Single substitutions in a minibinder against a Natrialbaceae universal stress protein

The target was a universal stress protein from Natrialbaceae, or possibly one domain of it, with the sequence: MYNTILVPTDGSPGVEPAIDNALELAQRYDASVHAISVIDSAELMELDYLGDRTAFEQTIEPLEDAAKDAVQTVEARARAEDADLEVVTVVRQGTPFETILEYADHVDADLIVMGTHGRRGLSRYLLGSTTERIVRASPVPVLTVRFSVDGE

The binding site comprised a strand near the target's C-terminus and the neighbouring helices and loops. The starting binder had 71 residues: ELVLVTVEYNGQTVPVSQLDGQSVLTFQPPDDPDDNRLIVVFIDEDGNVEVGEVPKDDDNLDEEIEDFIDR

In the starting complex, the binder's third strand paired with that target strand, Val24 and Thr26 forming backbone hydrogen bonds with target Thr144 and Val142, respectively. The binder's helix lay against target Arg124, Tyr125 and Leu127. All structures were predicted, and each effect came from comparing computed interfaces rather than from measurement.

Ser23Asn changed a binder loop residue that rested on target Val145. The prediction suggested little change in affinity. The asparagine kept that contact and hydrogen-bonded to target Asn21, but the backbone bond from binder Gln22 to target Arg146 was lost, perhaps cancelling any benefit.

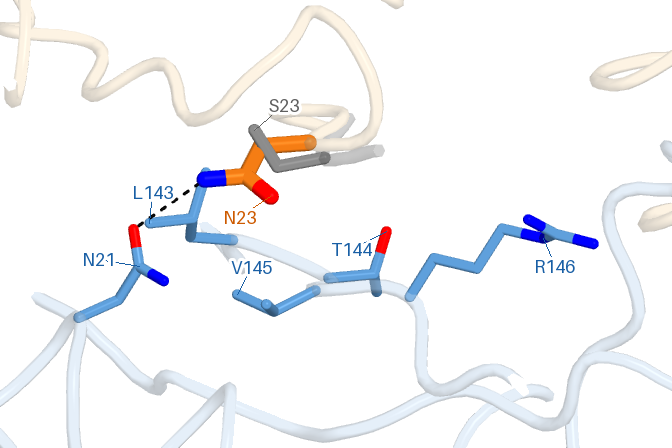
Ser23Asn, with the old side chain in gray, the new one in orange, and target residues including Asn21, Val145 and Arg146 in blue. Dashes in these pictures mark polar contacts in a single prediction; the discussion ignores those that don't recur across predictions.

Leu4Phe enlarged a first-strand residue that grazed target Leu25 and Arg28. Predicted affinity roughly matched that of the starting design. The ring packed against Arg28, a gain possibly offset by binder Val24, Ile65 and Ile69 losing their packing on target Tyr125.

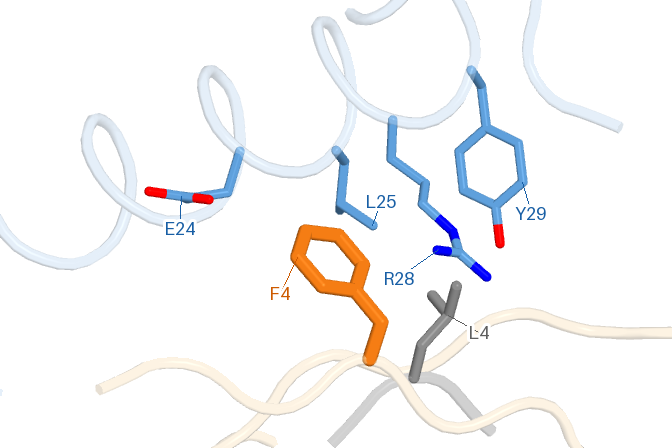
Leu4Phe with target Glu24, Leu25, Arg28 and Tyr29.

Asp62Ser removed a charge from the binder's helix where it met target Leu127. The modelled interaction was strengthened, and the substitution was carried forward. Serine kept the packing and hydrogen-bonded to the Leu127 backbone, suggesting that a small, neutral hydroxyl suited this spot better than a carboxylate. Binder Leu4 and Leu19 also gained contact with target Arg28 and Asp20, respectively, and the backbone of binder Leu61 bonded to target Glu132.

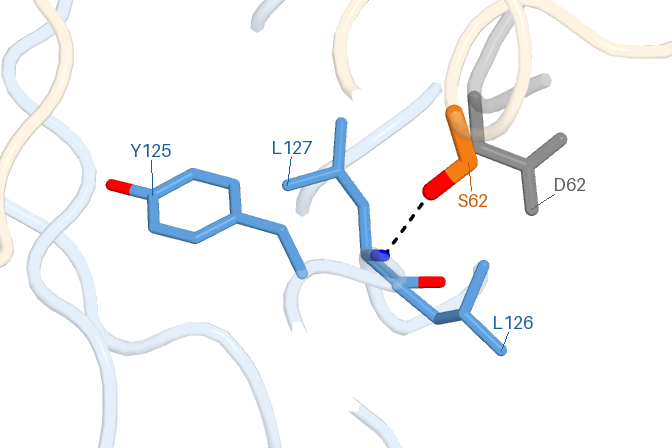
Asp62Ser with target Tyr125, Leu126 and Leu127.

Thr6Glu altered a first-strand position with no consistent target contact. The binder's predicted hold was essentially unchanged. Glutamate reached target Tyr29 with a hydrogen bond, while bonds to target Glu132 and Arg136 disappeared elsewhere, in what may have been an even trade.

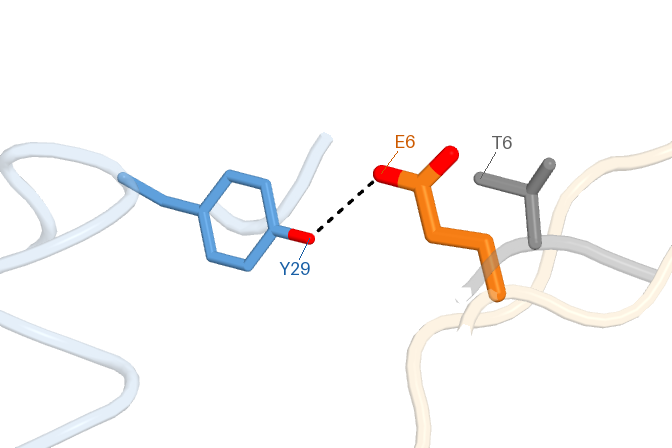
Thr6Glu with target Tyr29.

Thr26Ile replaced a third-strand residue that lay against target Val135 and bonded to the backbone of target Val142. By the model's reckoning, it bound about as well as the best design so far. Isoleucine preserved the packing and the main-chain pairing, so the threonine hydroxyl appeared dispensable. Binder Asp70 gained a salt bridge to target Arg124, while the bond to target Glu132 was lost.

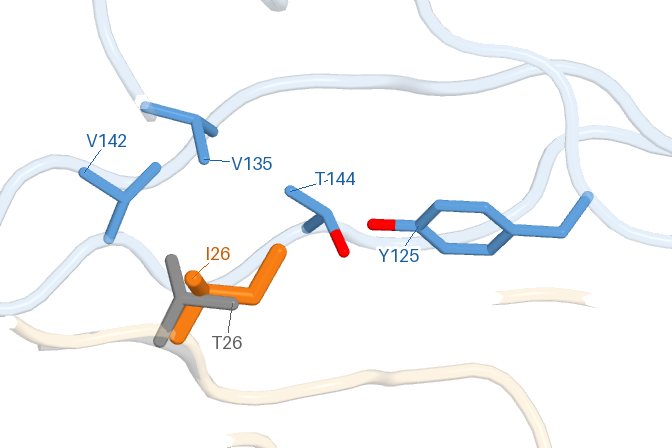
Thr26Ile with target Tyr125, Val135, Val142 and Thr144.

Glu66Tyr changed a helix residue that packed against target Arg124 and formed a salt bridge with it. The variant was expected to roughly equal the best design so far in binding. Tyrosine lay along target Ser123, Arg124 and Tyr125 and bonded to the backbone of the first two, which probably compensated for the missing charge pair.

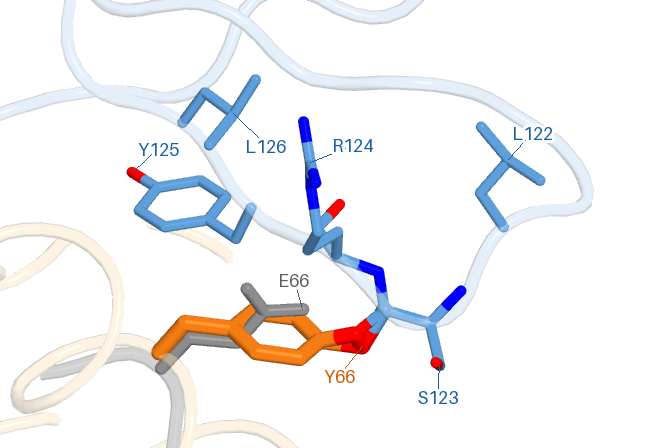
Glu66Tyr with target residues Leu122 to Leu126.

Gln22Asp shortened a loop residue that met target Arg146 through packing and hydrogen bonds. The prediction indicated no appreciable effect on affinity. Aspartate only brushed target Thr144, Val145 and Arg146, so the glutamine's contacts seemed to contribute little in this pose.

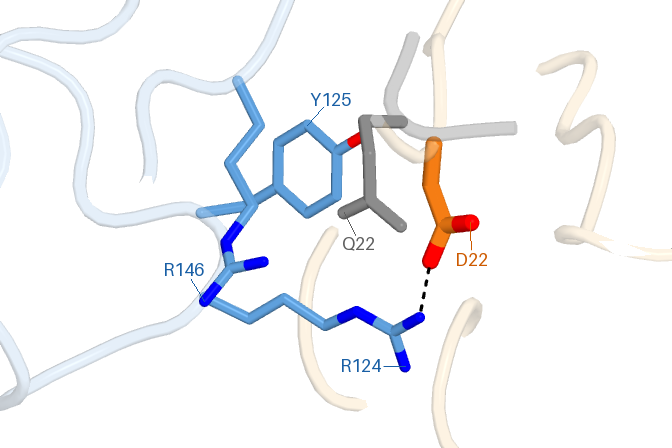
Gln22Asp with target Arg124, Tyr125 and Arg146.

Leu38His altered a fourth-strand residue in marginal contact with target Val135. Predicted affinity fell sharply relative to the best design so far, and the binder could not be placed reliably. The sparse contact did not explain this; a polar ring may have disturbed the binder's own hydrophobic packing.

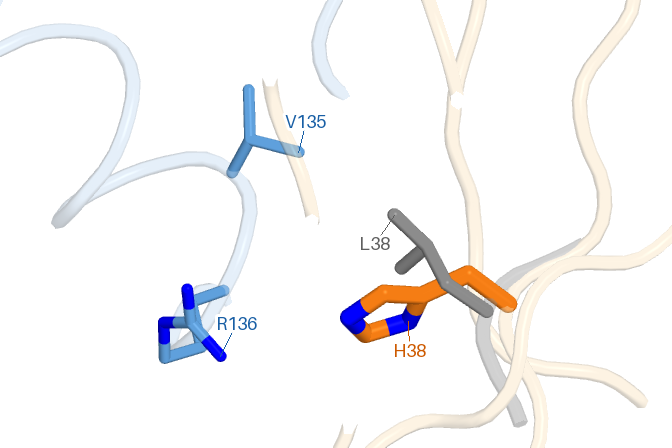
Leu38His with target Val135 and Arg136.

Asp57Trp put a large aromatic group at a loop position that skimmed target Arg136. The computed interaction was preserved. Tryptophan made similarly slight contact, suggesting that this side chain lay largely outside the interface.

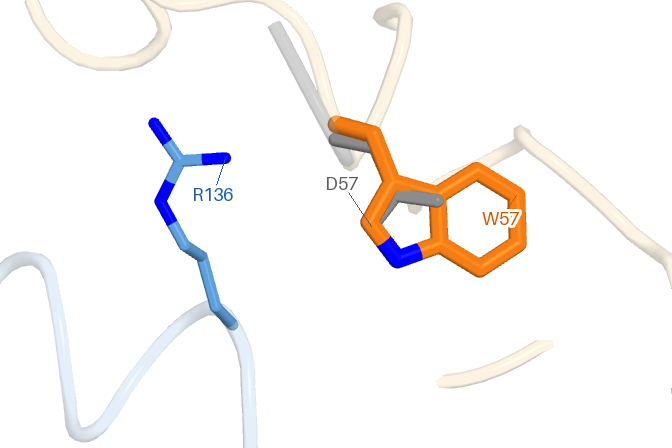
Asp57Trp with target Arg136.

Leu38Phe enlarged the fourth-strand leucine that lightly touched target Val135. The binder's predicted hold was weaker, although the ring now packed against target Val135 and Arg136. Together with the histidine result, this suggested that the space suited leucine's branched aliphatic shape better than a rigid ring.

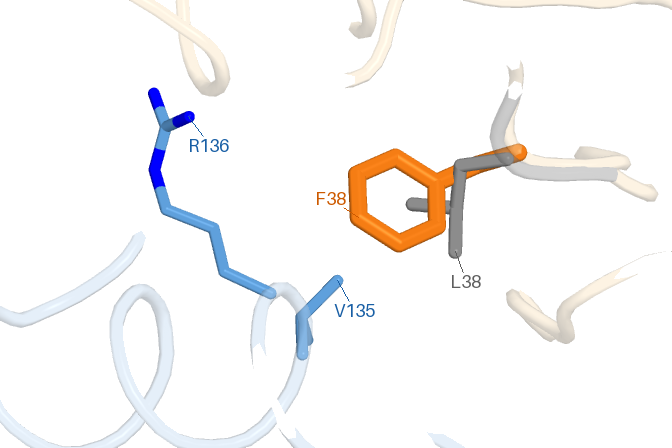
Leu38Phe with target Val135 and Arg136.

Thr26Val exchanged a hydroxyl for a methyl group at the strand position contacting target Val135 and Val142. The model judged the variant about as good a binder as the best design so far. Like isoleucine, valine retained the packing and backbone pairing, as might be expected of another β-branched residue in a strand.

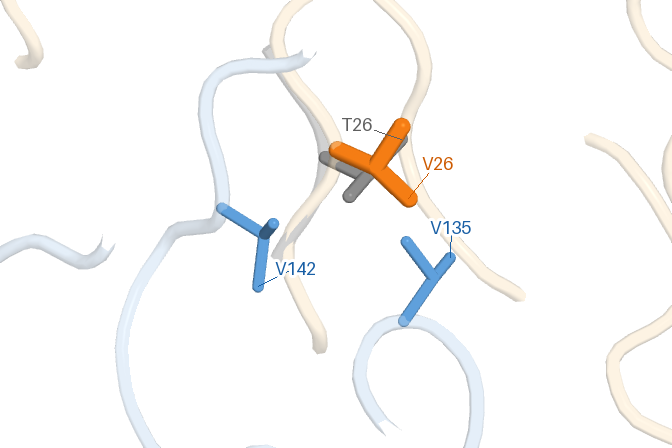
Thr26Val with target Val135 and Val142.

Thr26Glu introduced a longer, charged side chain where threonine met target Val135 and Val142. The variant was expected to bind far better than the best design so far, and the substitution was carried forward alongside Asp62Ser. The pose shifted, and Glu26 packed against target Leu143. The strand pairing moved by one residue, with binder Ser23, Leu25 and Phe27 now bonded to the backbones of target Arg146, Thr144 and Val142, respectively. Phe27 took over the contact with Val135, binder Leu2 gained target Leu25 and Arg28, and binder Pro15 left target Tyr2. Unlike threonine, valine or isoleucine, glutamate may have been poorly accommodated against the nonpolar Val135, favoring another register that fitted better overall.

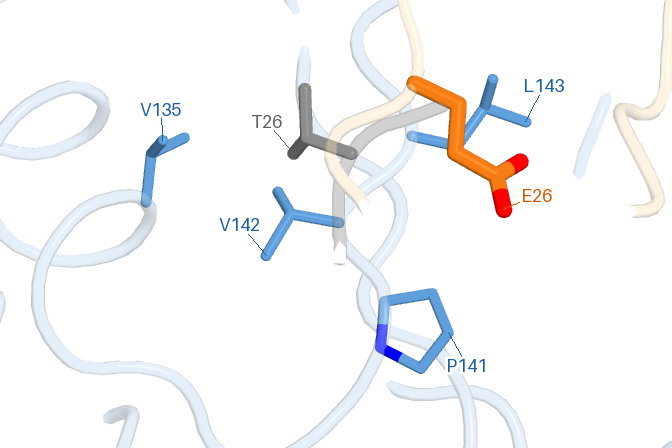
Thr26Glu with target Val135, Pro141, Val142 and Leu143.

Leu2Pro changed a first-strand residue that now lay against target Glu24, Leu25 and Arg28 and bonded to Arg28 through its backbone. The prediction pointed to a large loss of affinity. Proline kept only the Glu24 contact, the pose shifted, and binder Ser17 lost its bonds to target Asn21. Proline's short reach and constrained backbone probably removed an anchor on the target helix.

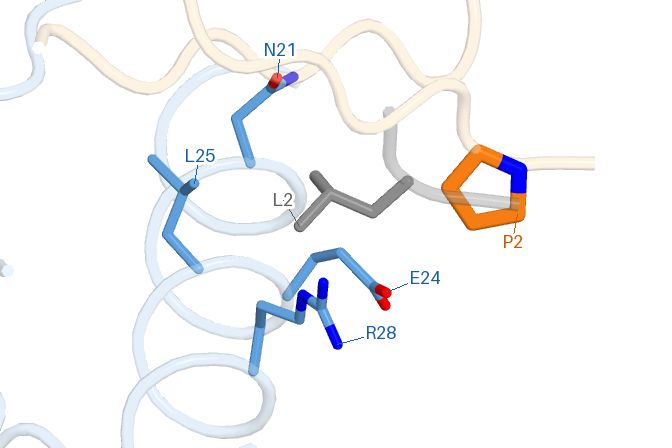
Leu2Pro with target Asn21, Glu24, Leu25 and Arg28.

Asp70Asn neutralized a helix residue that formed a salt bridge with target Arg124. Computed affinity dropped far below that of the best design so far. Asparagine found no lasting partner, and the binder moved, losing hydrogen bonds to target Pro17, Asn21 and Arg28. Because the two side chains are similar in size, the charge itself likely helped to maintain the pose.

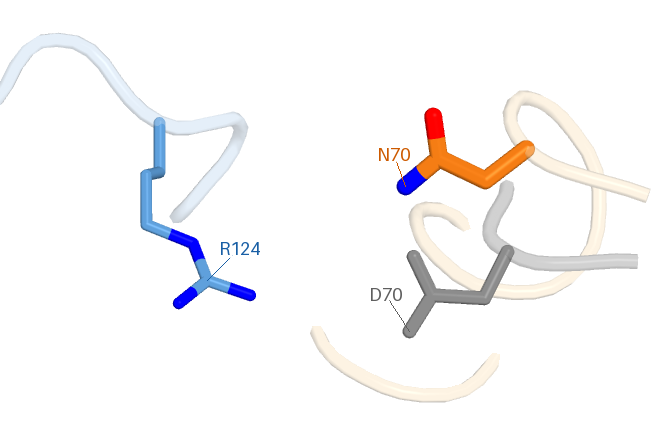
Asp70Asn with target Arg124.

Gln22Leu replaced a loop residue that now hydrogen-bonded to target Asn21 and the backbone of target Pro17, while resting on target Val145. The modelled interaction was greatly weakened, and no dependable binding arrangement emerged. Leucine's side chain cannot form hydrogen bonds, a likely cause. Aspartate had been tolerated here before the register changed, when the glutamine had different partners.

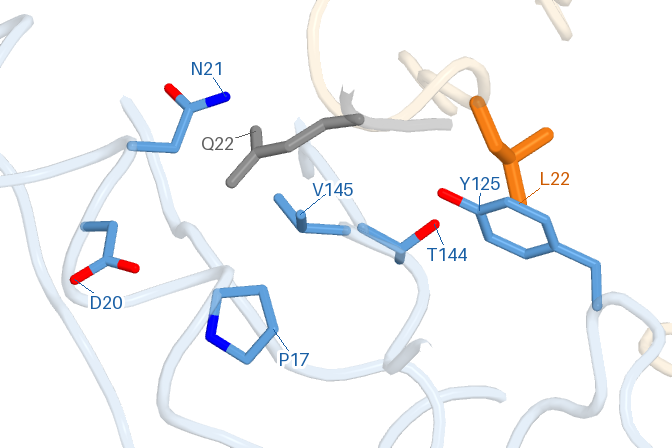
Gln22Leu laid onto the earlier design's pose, with target residues including Pro17, Asn21 and Val145.

Leu25Ala truncated a residue in the binder's third strand that packed against target Tyr125 and bonded through its backbone to Tyr125 and target Thr144. The predicted hold was far weaker, and the binder's position became uncertain. Since alanine can make the same backbone bonds, lost hydrophobic packing was the likelier explanation.

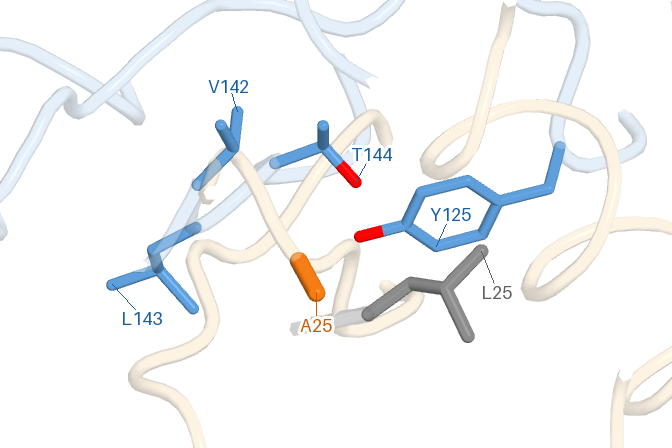
Leu25Ala laid onto the earlier design's pose, with target Tyr125, Val142, Leu143 and Thr144.

The best design overall carried Asp62Ser/Thr26Glu, had a confidently modelled interface, and was predicted to bind far better than the starting design. Its sequence was: ELVLVTVEYNGQTVPVSQLDGQSVLEFQPPDDPDDNRLIVVFIDEDGNVEVGEVPKDDDNLSEEIEDFIDR

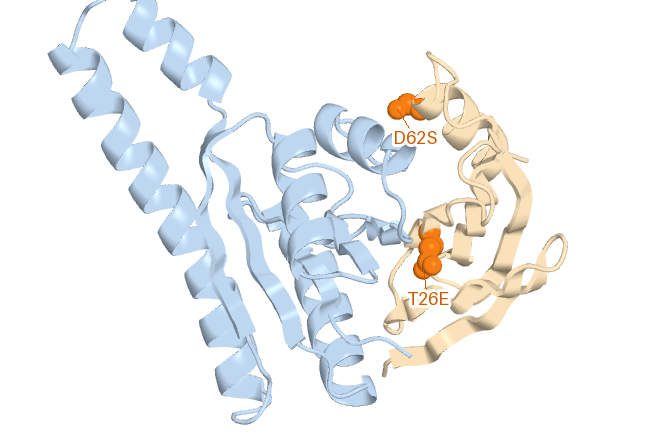
The whole final complex, with the target in pale blue, the binder in pale orange, and the Asp62Ser/Thr26Glu side chains as orange spheres.

Taken together, the predictions favored a binder strand paired with target Val142 to Arg146, presenting large hydrophobic side chains at position 25 toward target Tyr125 and at position 27 toward target Val135, although position 27 was never varied. Glutamate at binder position 26 produced this register, whereas β-branched residues did not. Around the strand, they favored leucine at binder position 2 against the target helix, a hydrogen-bonding glutamine at 22 near target Pro17 and Asn21, a small hydroxyl at 62 beside target Leu127, and a negative charge at 70 facing target Arg124.

The predictions disfavored proline at binder position 2, a nonpolar residue at 22, truncation at 25 and loss of the charge at 70. In the earlier register, they also disfavored rings in place of binder Leu38, while substitutions at positions 4, 6, 23, 57 and 66 brought no predicted gain, even where they added contacts.